Biochemist: The target is a HIRAN domain-containing protein from Hyphomicrobiales: MRPGRGWVVPVVGESRYQDVLQMLYRKNGGSGHDIKVSAALVPENDNAADPNAVRVEIESRGVGYLPREMALEYRAALGESSGQCSAKIVGGFELDGGSSAHFGVKLNLAWPPRMK

The starting antibody Fv, numbered sequentially along its heavy (H:) and light (L:) chains, is: VH: EVQLVESGAEVKKPGASVKVSCKASGYNILKYPIHWVRQAPGQRLEWMGWIYLGDGRTKYSQKFQDRVTITRDTSASTAYMELSSLRSEDTAIYYCARLGDYDGDDRLTPITTALAYWGQGTLVTVSS VL: QSALTQPASVSGSPGQSITISCTGTSSVDFNRYGVSWFQQHPGKAPKLMLYDVSKRASGVSSRFSGSKSGNTASLTISGLQAEDEADYYCSSLDSSKNIVFGGGTKLTVL

Structural biologist: Every structure and outcome here is computed, not measured.

Biochemist: With L:N31→H in CDR-L1, would the binder hold the target more firmly?

Structural biologist: No, about as firmly as before, by prediction. Asparagine grazes the target's R16, while histidine packs and hydrogen bonds there, to no evident benefit. The parent sequence stays.

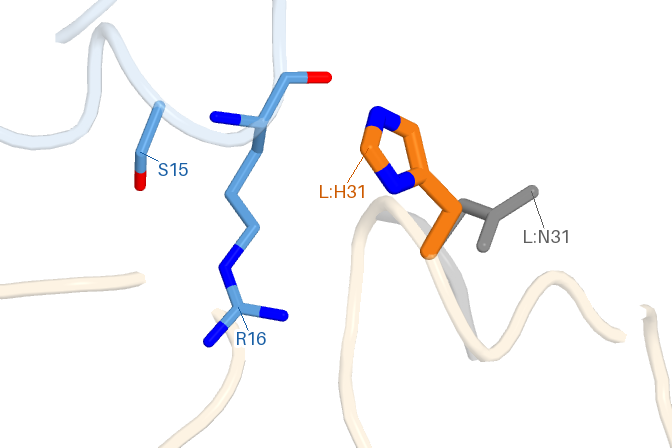
L:N31→H near S15 and R16, with the old side chain gray, the new one orange and the target blue. Here and below, any dashes link polar atoms that lie close in one sampled model; only those that persist from model to model count as bonds in the text.

Biochemist: How should H:L108→W/L:R32→L, in CDR-H3 and CDR-L1, rank against the parent sequence?

Structural biologist: Level in predicted binding. Position H:108 moves from the target's V12 and P67 to R68. Leucine at L:32 still touches Y17 but loses arginine's D19 salt bridge and R16 hydrogen bonds. These may be dispensable, or the mutations may offset each other.

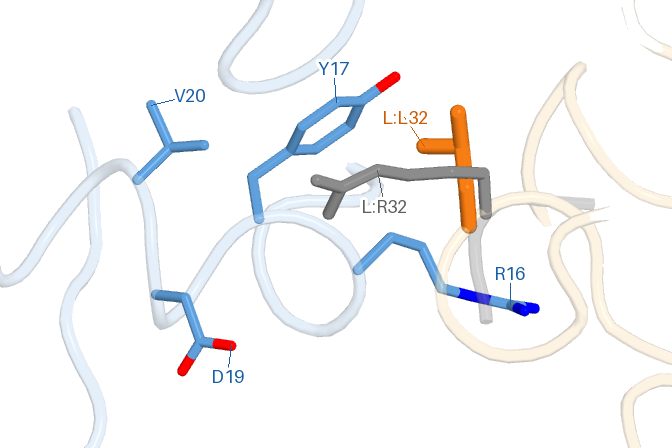
L:R32→L beside R16, Y17 and D19.

Biochemist: What is the expected outcome of H:Y32→E in CDR-H1?

Structural biologist: Probably unchanged binding. Packing on the target's R68 becomes a salt bridge, but neighbouring H:K31 loses its bridge to E69, perhaps cancelling the gain.

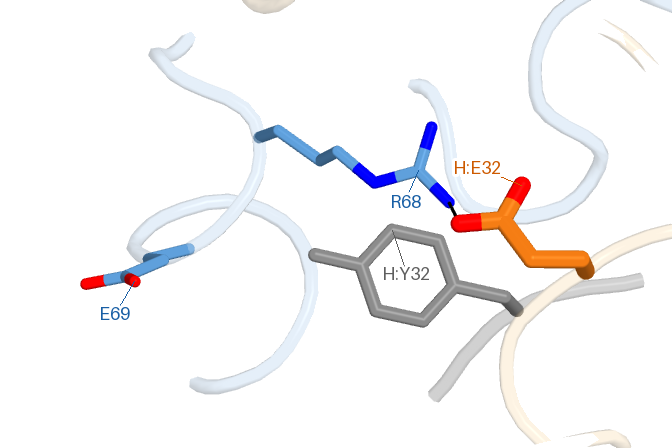
H:Y32→E beside R68 and E69.

Biochemist: Does H:L108→Y/H:I111→N in CDR-H3 strengthen binding?

Structural biologist: No, predicted binding stays about the same. Tyrosine only skims V12 and G13, and the small, polar asparagine gives up isoleucine's packing on R16 and Y65. The contacts don't explain why this is tolerated.

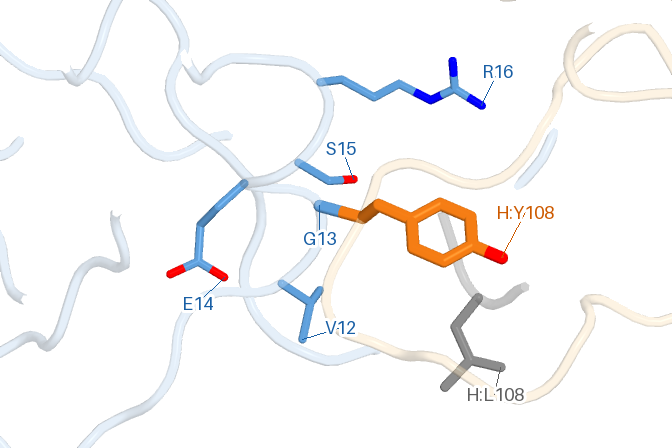
H:L108→Y near V12 and G13, with the old binder laid onto the new pose.

Biochemist: True or false: with H:L108→Y/L:G34→L, the latter in CDR-L1, the binder no longer binds as well.

Structural biologist: False; it is predicted to bind just as well. Tyrosine rests on V12 and G13, while leucine, like glycine, hardly reaches R16. The pose shifts, and H:K31 trades its E69 salt bridge for a spot beside positively charged R68.

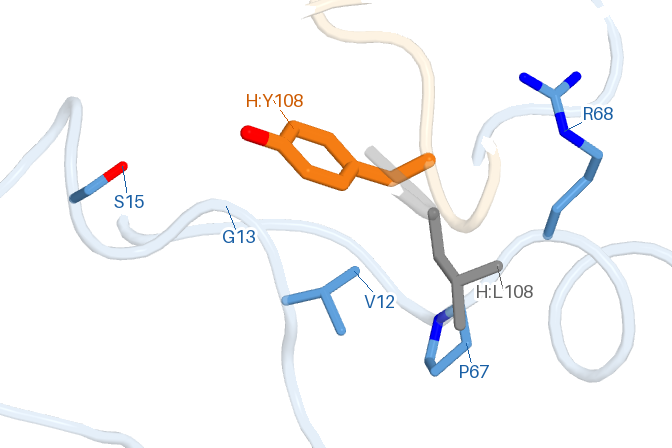
H:L108→Y among V12, G13 and P67.

Biochemist: Which binds more strongly, H:Y52→N/H:R57→I in CDR-H2 or the parent sequence?

Structural biologist: The parent sequence, in the predictions. Asparagine keeps the hydrogen bond to the target's N52 but loses the ring's packing on P51 and N52. Isoleucine cannot replace arginine's hydrogen bonds to N45, N52 and the P51 backbone. Either loss could be responsible.

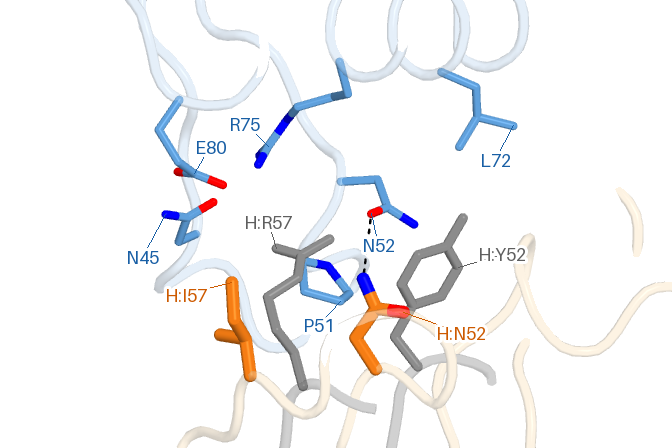
H:Y52→N/H:R57→I around N45, P51 and N52.

Biochemist: Would H:Y52→T/L:D52→R, the latter in CDR-L2, give a firmer hold?

Structural biologist: No, a looser one is predicted. Threonine retains P51 but loses the target's N52. At L:52, a salt bridge to R16 becomes two positive charges side by side, which plausibly repel.

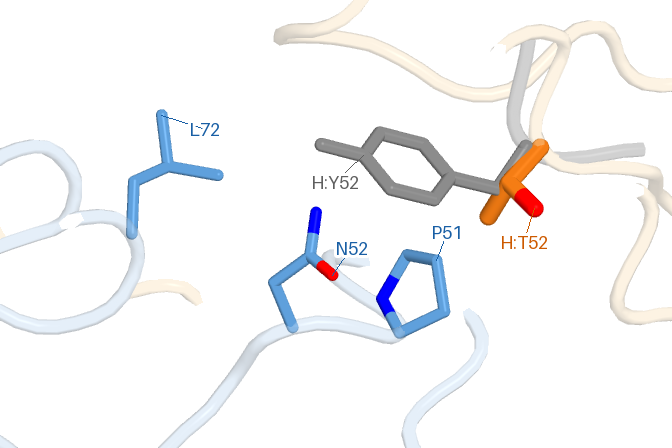
H:Y52→T beside P51 and N52.

Biochemist: Where should L:D52→S rank?

Structural biologist: Level with the parent sequence, as modelled. Serine replaces the R16 salt bridge with a hydrogen bond. Losing that bridge therefore seems insufficient to explain the previous decline, leaving repulsion or H:Y52→T as the suspects.

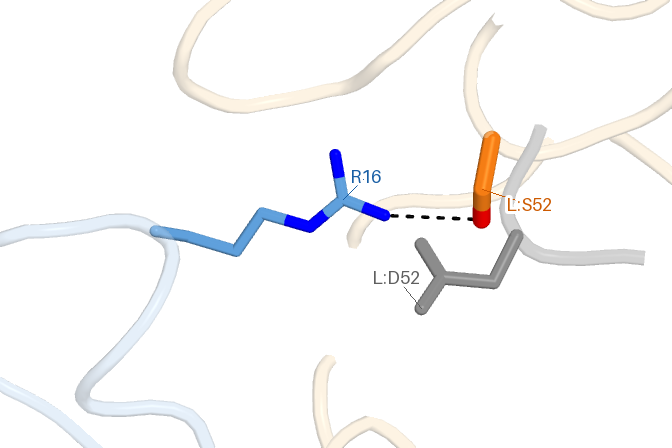
L:D52→S beside R16.

Biochemist: What should we expect from H:K59→R/H:L99→V, in CDR-H2 and CDR-H3?

Structural biologist: Probably unchanged binding. Arginine still lies against D46, though without lysine's hydrogen bond to its backbone, and valine covers A49 as leucine does. Both preserve the side chain's character, which may be enough.

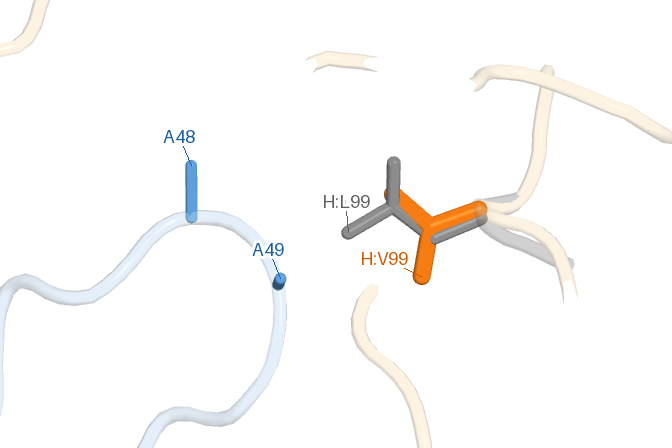
H:L99→V near A48 and A49, with the old binder laid onto the new pose.

Biochemist: Does H:T113→A/L:Y33→E, in CDR-H3 and CDR-L1, strengthen binding?

Structural biologist: Yes, it strengthens predicted binding, and becomes the parent sequence. Alanine brushes A49, where threonine has no steady contact, and glutamate, like tyrosine, only grazes R16. Elsewhere, H:K59 gains a D46 salt bridge, H:W50 packs on D46 and H:R57 bonds to the N45 backbone, although the H:K31–E69 bridge goes. The benefit may be indirect, and neither mutation can be credited alone.

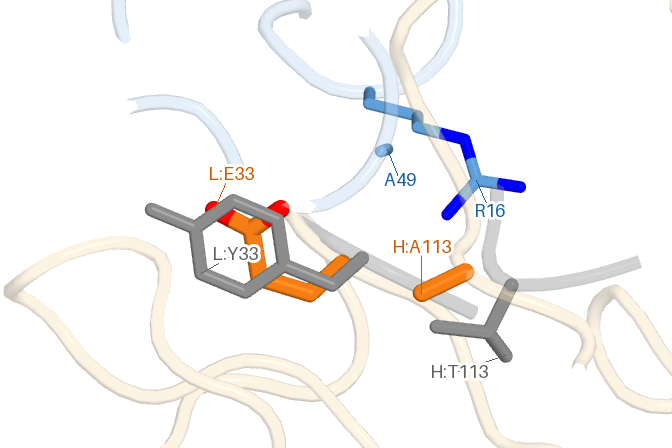
H:T113→A/L:Y33→E near A49 and R16.

Biochemist: True or false: H:D103→E/L:S96→R, in CDR-H3 and CDR-L3, binds less well than this parent sequence.

Structural biologist: False; computed binding is much the same. Neither acid at H:103 makes a steady contact, and L:96 remains at the fringe of D46, with no salt bridge from the arginine.

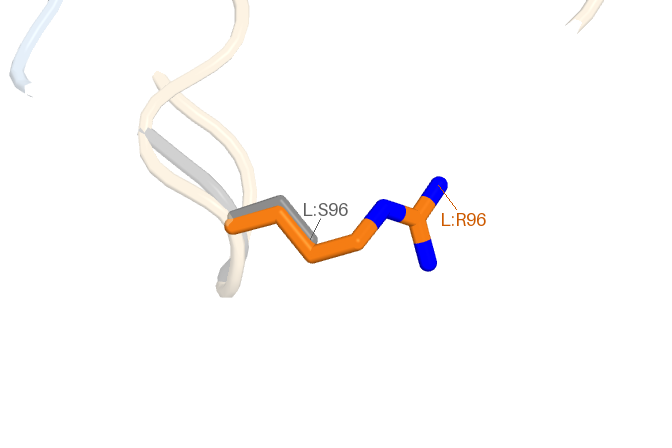
L:S96→R, with no target residue close enough to be drawn.

Biochemist: Which is stronger, H:L53→P/H:I111→F, in CDR-H2 and CDR-H3, or the parent sequence?

Structural biologist: The variant appears stronger in the predictions, so it is carried forward. Neither residue at H:53 steadily touches the target. Phenylalanine keeps isoleucine's current contacts with G13 and R16 and adds Y17 and Y65, while H:P110 gains a backbone hydrogen bond to N47. A ring fitting against two tyrosines is an attractive explanation, though proline could help by shaping its loop.

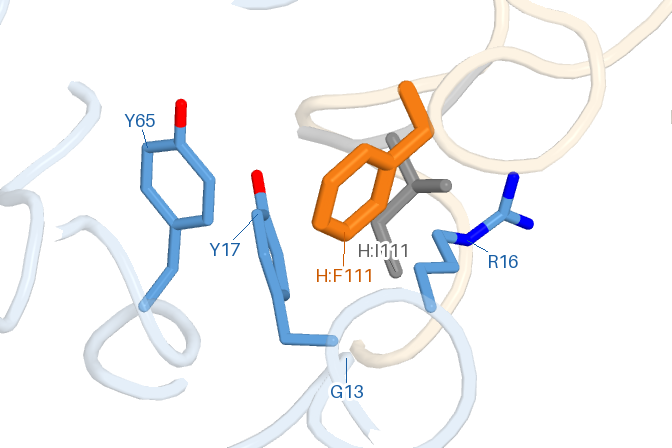
H:I111→F among G13, R16, Y17 and Y65.

Biochemist: With H:T109→Y/H:F111→W in CDR-H3, would the hold be firmer?

Structural biologist: No, less firm, by prediction. Tyrosine keeps threonine's D50 packing and adds a hydrogen bond there, plus contacts with P67 and R68. But tryptophan retains only R16 of phenylalanine's partners, and H:K59 loses contacts with D46. The larger ring may fit poorly, or the tyrosine may displace the loop.

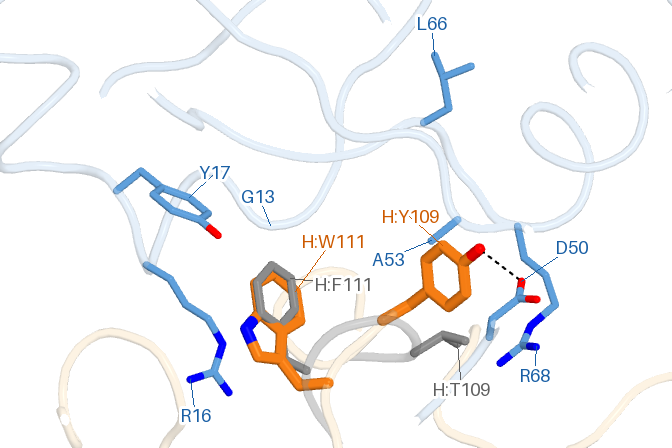
H:T109→Y/H:F111→W near R16, Y17, D50 and R68.

Biochemist: How should H:L108→Y rank by itself?

Structural biologist: Below the parent sequence in predicted binding. Leucine now just brushes R16, tyrosine finds no steady contact, and H:D106 comes away from R68. Both earlier variants with this tyrosine hold level, so its cost may depend on the surrounding mutations.

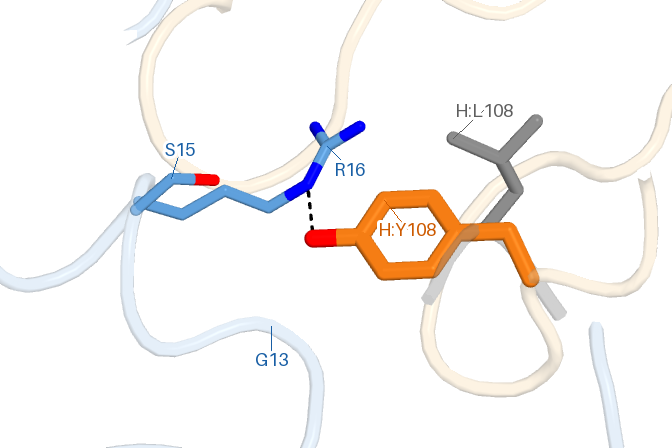
H:L108→Y near G13, S15 and R16.

Biochemist: What is the expected outcome of H:R57→V/H:P110→Q, in CDR-H2 and CDR-H3?

Structural biologist: Probably greatly diminished binding. The complex cannot be placed reliably, so the new contacts are unknown. In the parent sequence, arginine hydrogen bonds to N45, P51 and N52, while proline packs on Y65 and bonds to N47 through its backbone. Valine has no side-chain donors, and glutamine lacks proline's rigidity, so two anchors may be failing together.

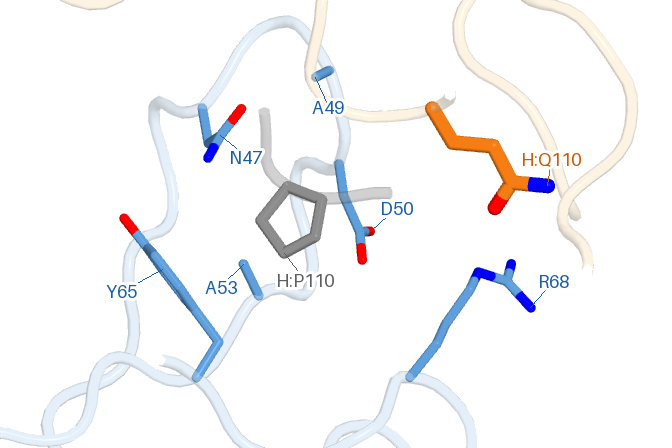
H:P110→Q near N47, D50 and Y65, with the variant laid onto the earlier design's pose.

Biochemist: Does H:T112→D in CDR-H3 strengthen binding?

Structural biologist: Yes, predicted binding improves, making this the parent sequence. Both residues merely skim A49. H:P110 gains packing on D50, but H:D106 leaves P67 and R68, and H:D103 approaches the like-charged E69. The loop may settle differently, but the contacts offer no clear explanation.

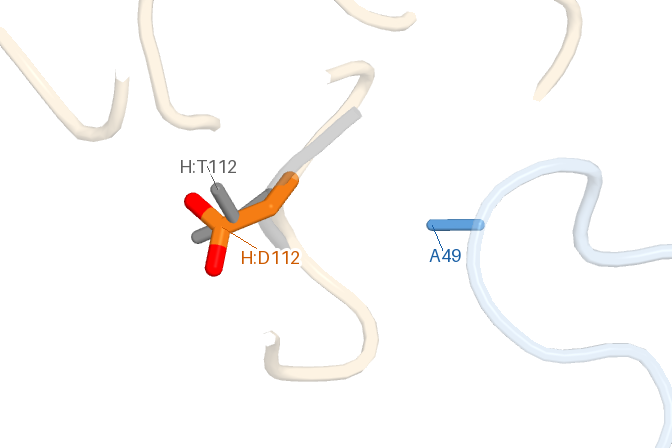
H:T112→D near A49.

Biochemist: True or false: with H:L99→F/L:N31→E, in CDR-H3 and CDR-L1, the binder no longer binds as well.

Structural biologist: True, it is predicted to bind far less well. Phenylalanine touches A48 as well as A49, but H:R57, H:K59 and H:Y102 lose hydrogen bonds to the backbone of that target loop, suggesting crowding. Glutamate also puts a negative charge beside D19, which neutral asparagine only grazes. Either mutation could do the damage.

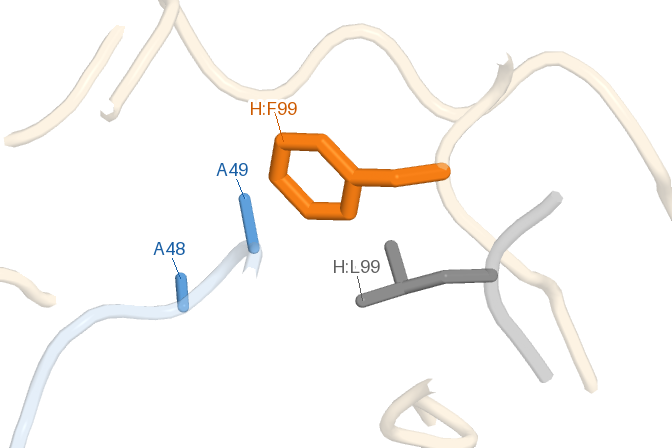
H:L99→F beside A48 and A49.

Biochemist: Which design comes out best overall?

Structural biologist: The one carrying H:L53→P/H:I111→F/H:T112→D/H:T113→A/L:Y33→E. It has a confidently modelled interface and far better predicted binding than the start.

Its sequence is: VH: EVQLVESGAEVKKPGASVKVSCKASGYNILKYPIHWVRQAPGQRLEWMGWIYPGDGRTKYSQKFQDRVTITRDTSASTAYMELSSLRSEDTAIYYCARLGDYDGDDRLTPFDAALAYWGQGTLVTVSS VL: QSALTQPASVSGSPGQSITISCTGTSSVDFNREGVSWFQQHPGKAPKLMLYDVSKRASGVSSRFSGSKSGNTASLTISGLQAEDEADYYCSSLDSSKNIVFGGGTKLTVL

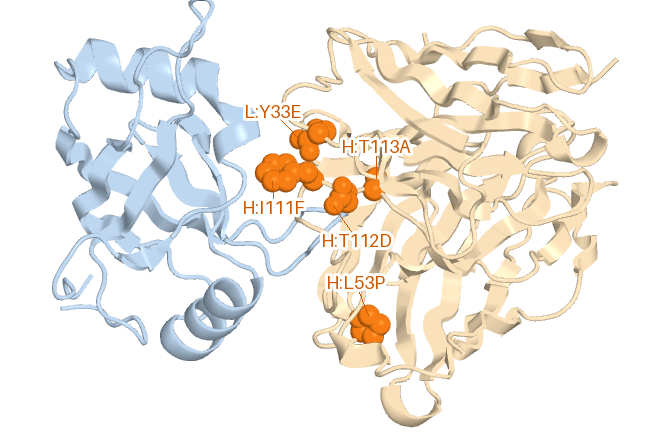
The final complex, with the target pale blue, the binder pale orange and side chains that differ from the start as orange spheres.

Biochemist: What does this target want from a binder?

Structural biologist: The predictions favor a close grip on the target's loop from E44 to A53. Aromatic H:W50 and H:Y52 cover P51, while H:R57 and H:K59 supply long, positive hydrogen-bond donors for N45, D46 and N52. H:H35 and L:K97 bond to the A48 backbone, H:P110 reaches N47, and a modest aliphatic residue at H:99 covers A49.

Beside that loop, they favor phenylalanine at H:111 against R16, Y17 and Y65, and an acid or small polar residue at L:52 facing R16. Aspartate at H:112 helps with little direct contact, as does the pairing of alanine at H:113 with glutamate at L:33.

They disfavor tyrosine at H:108 in the later CDR-H3 loop. With less certainty, since these mutations come in pairs, they argue against shrinking H:Y52, replacing H:R57 or H:P110, adding bulk at H:99, H:109 or H:111, and placing like charges beside the target's R16 or D19.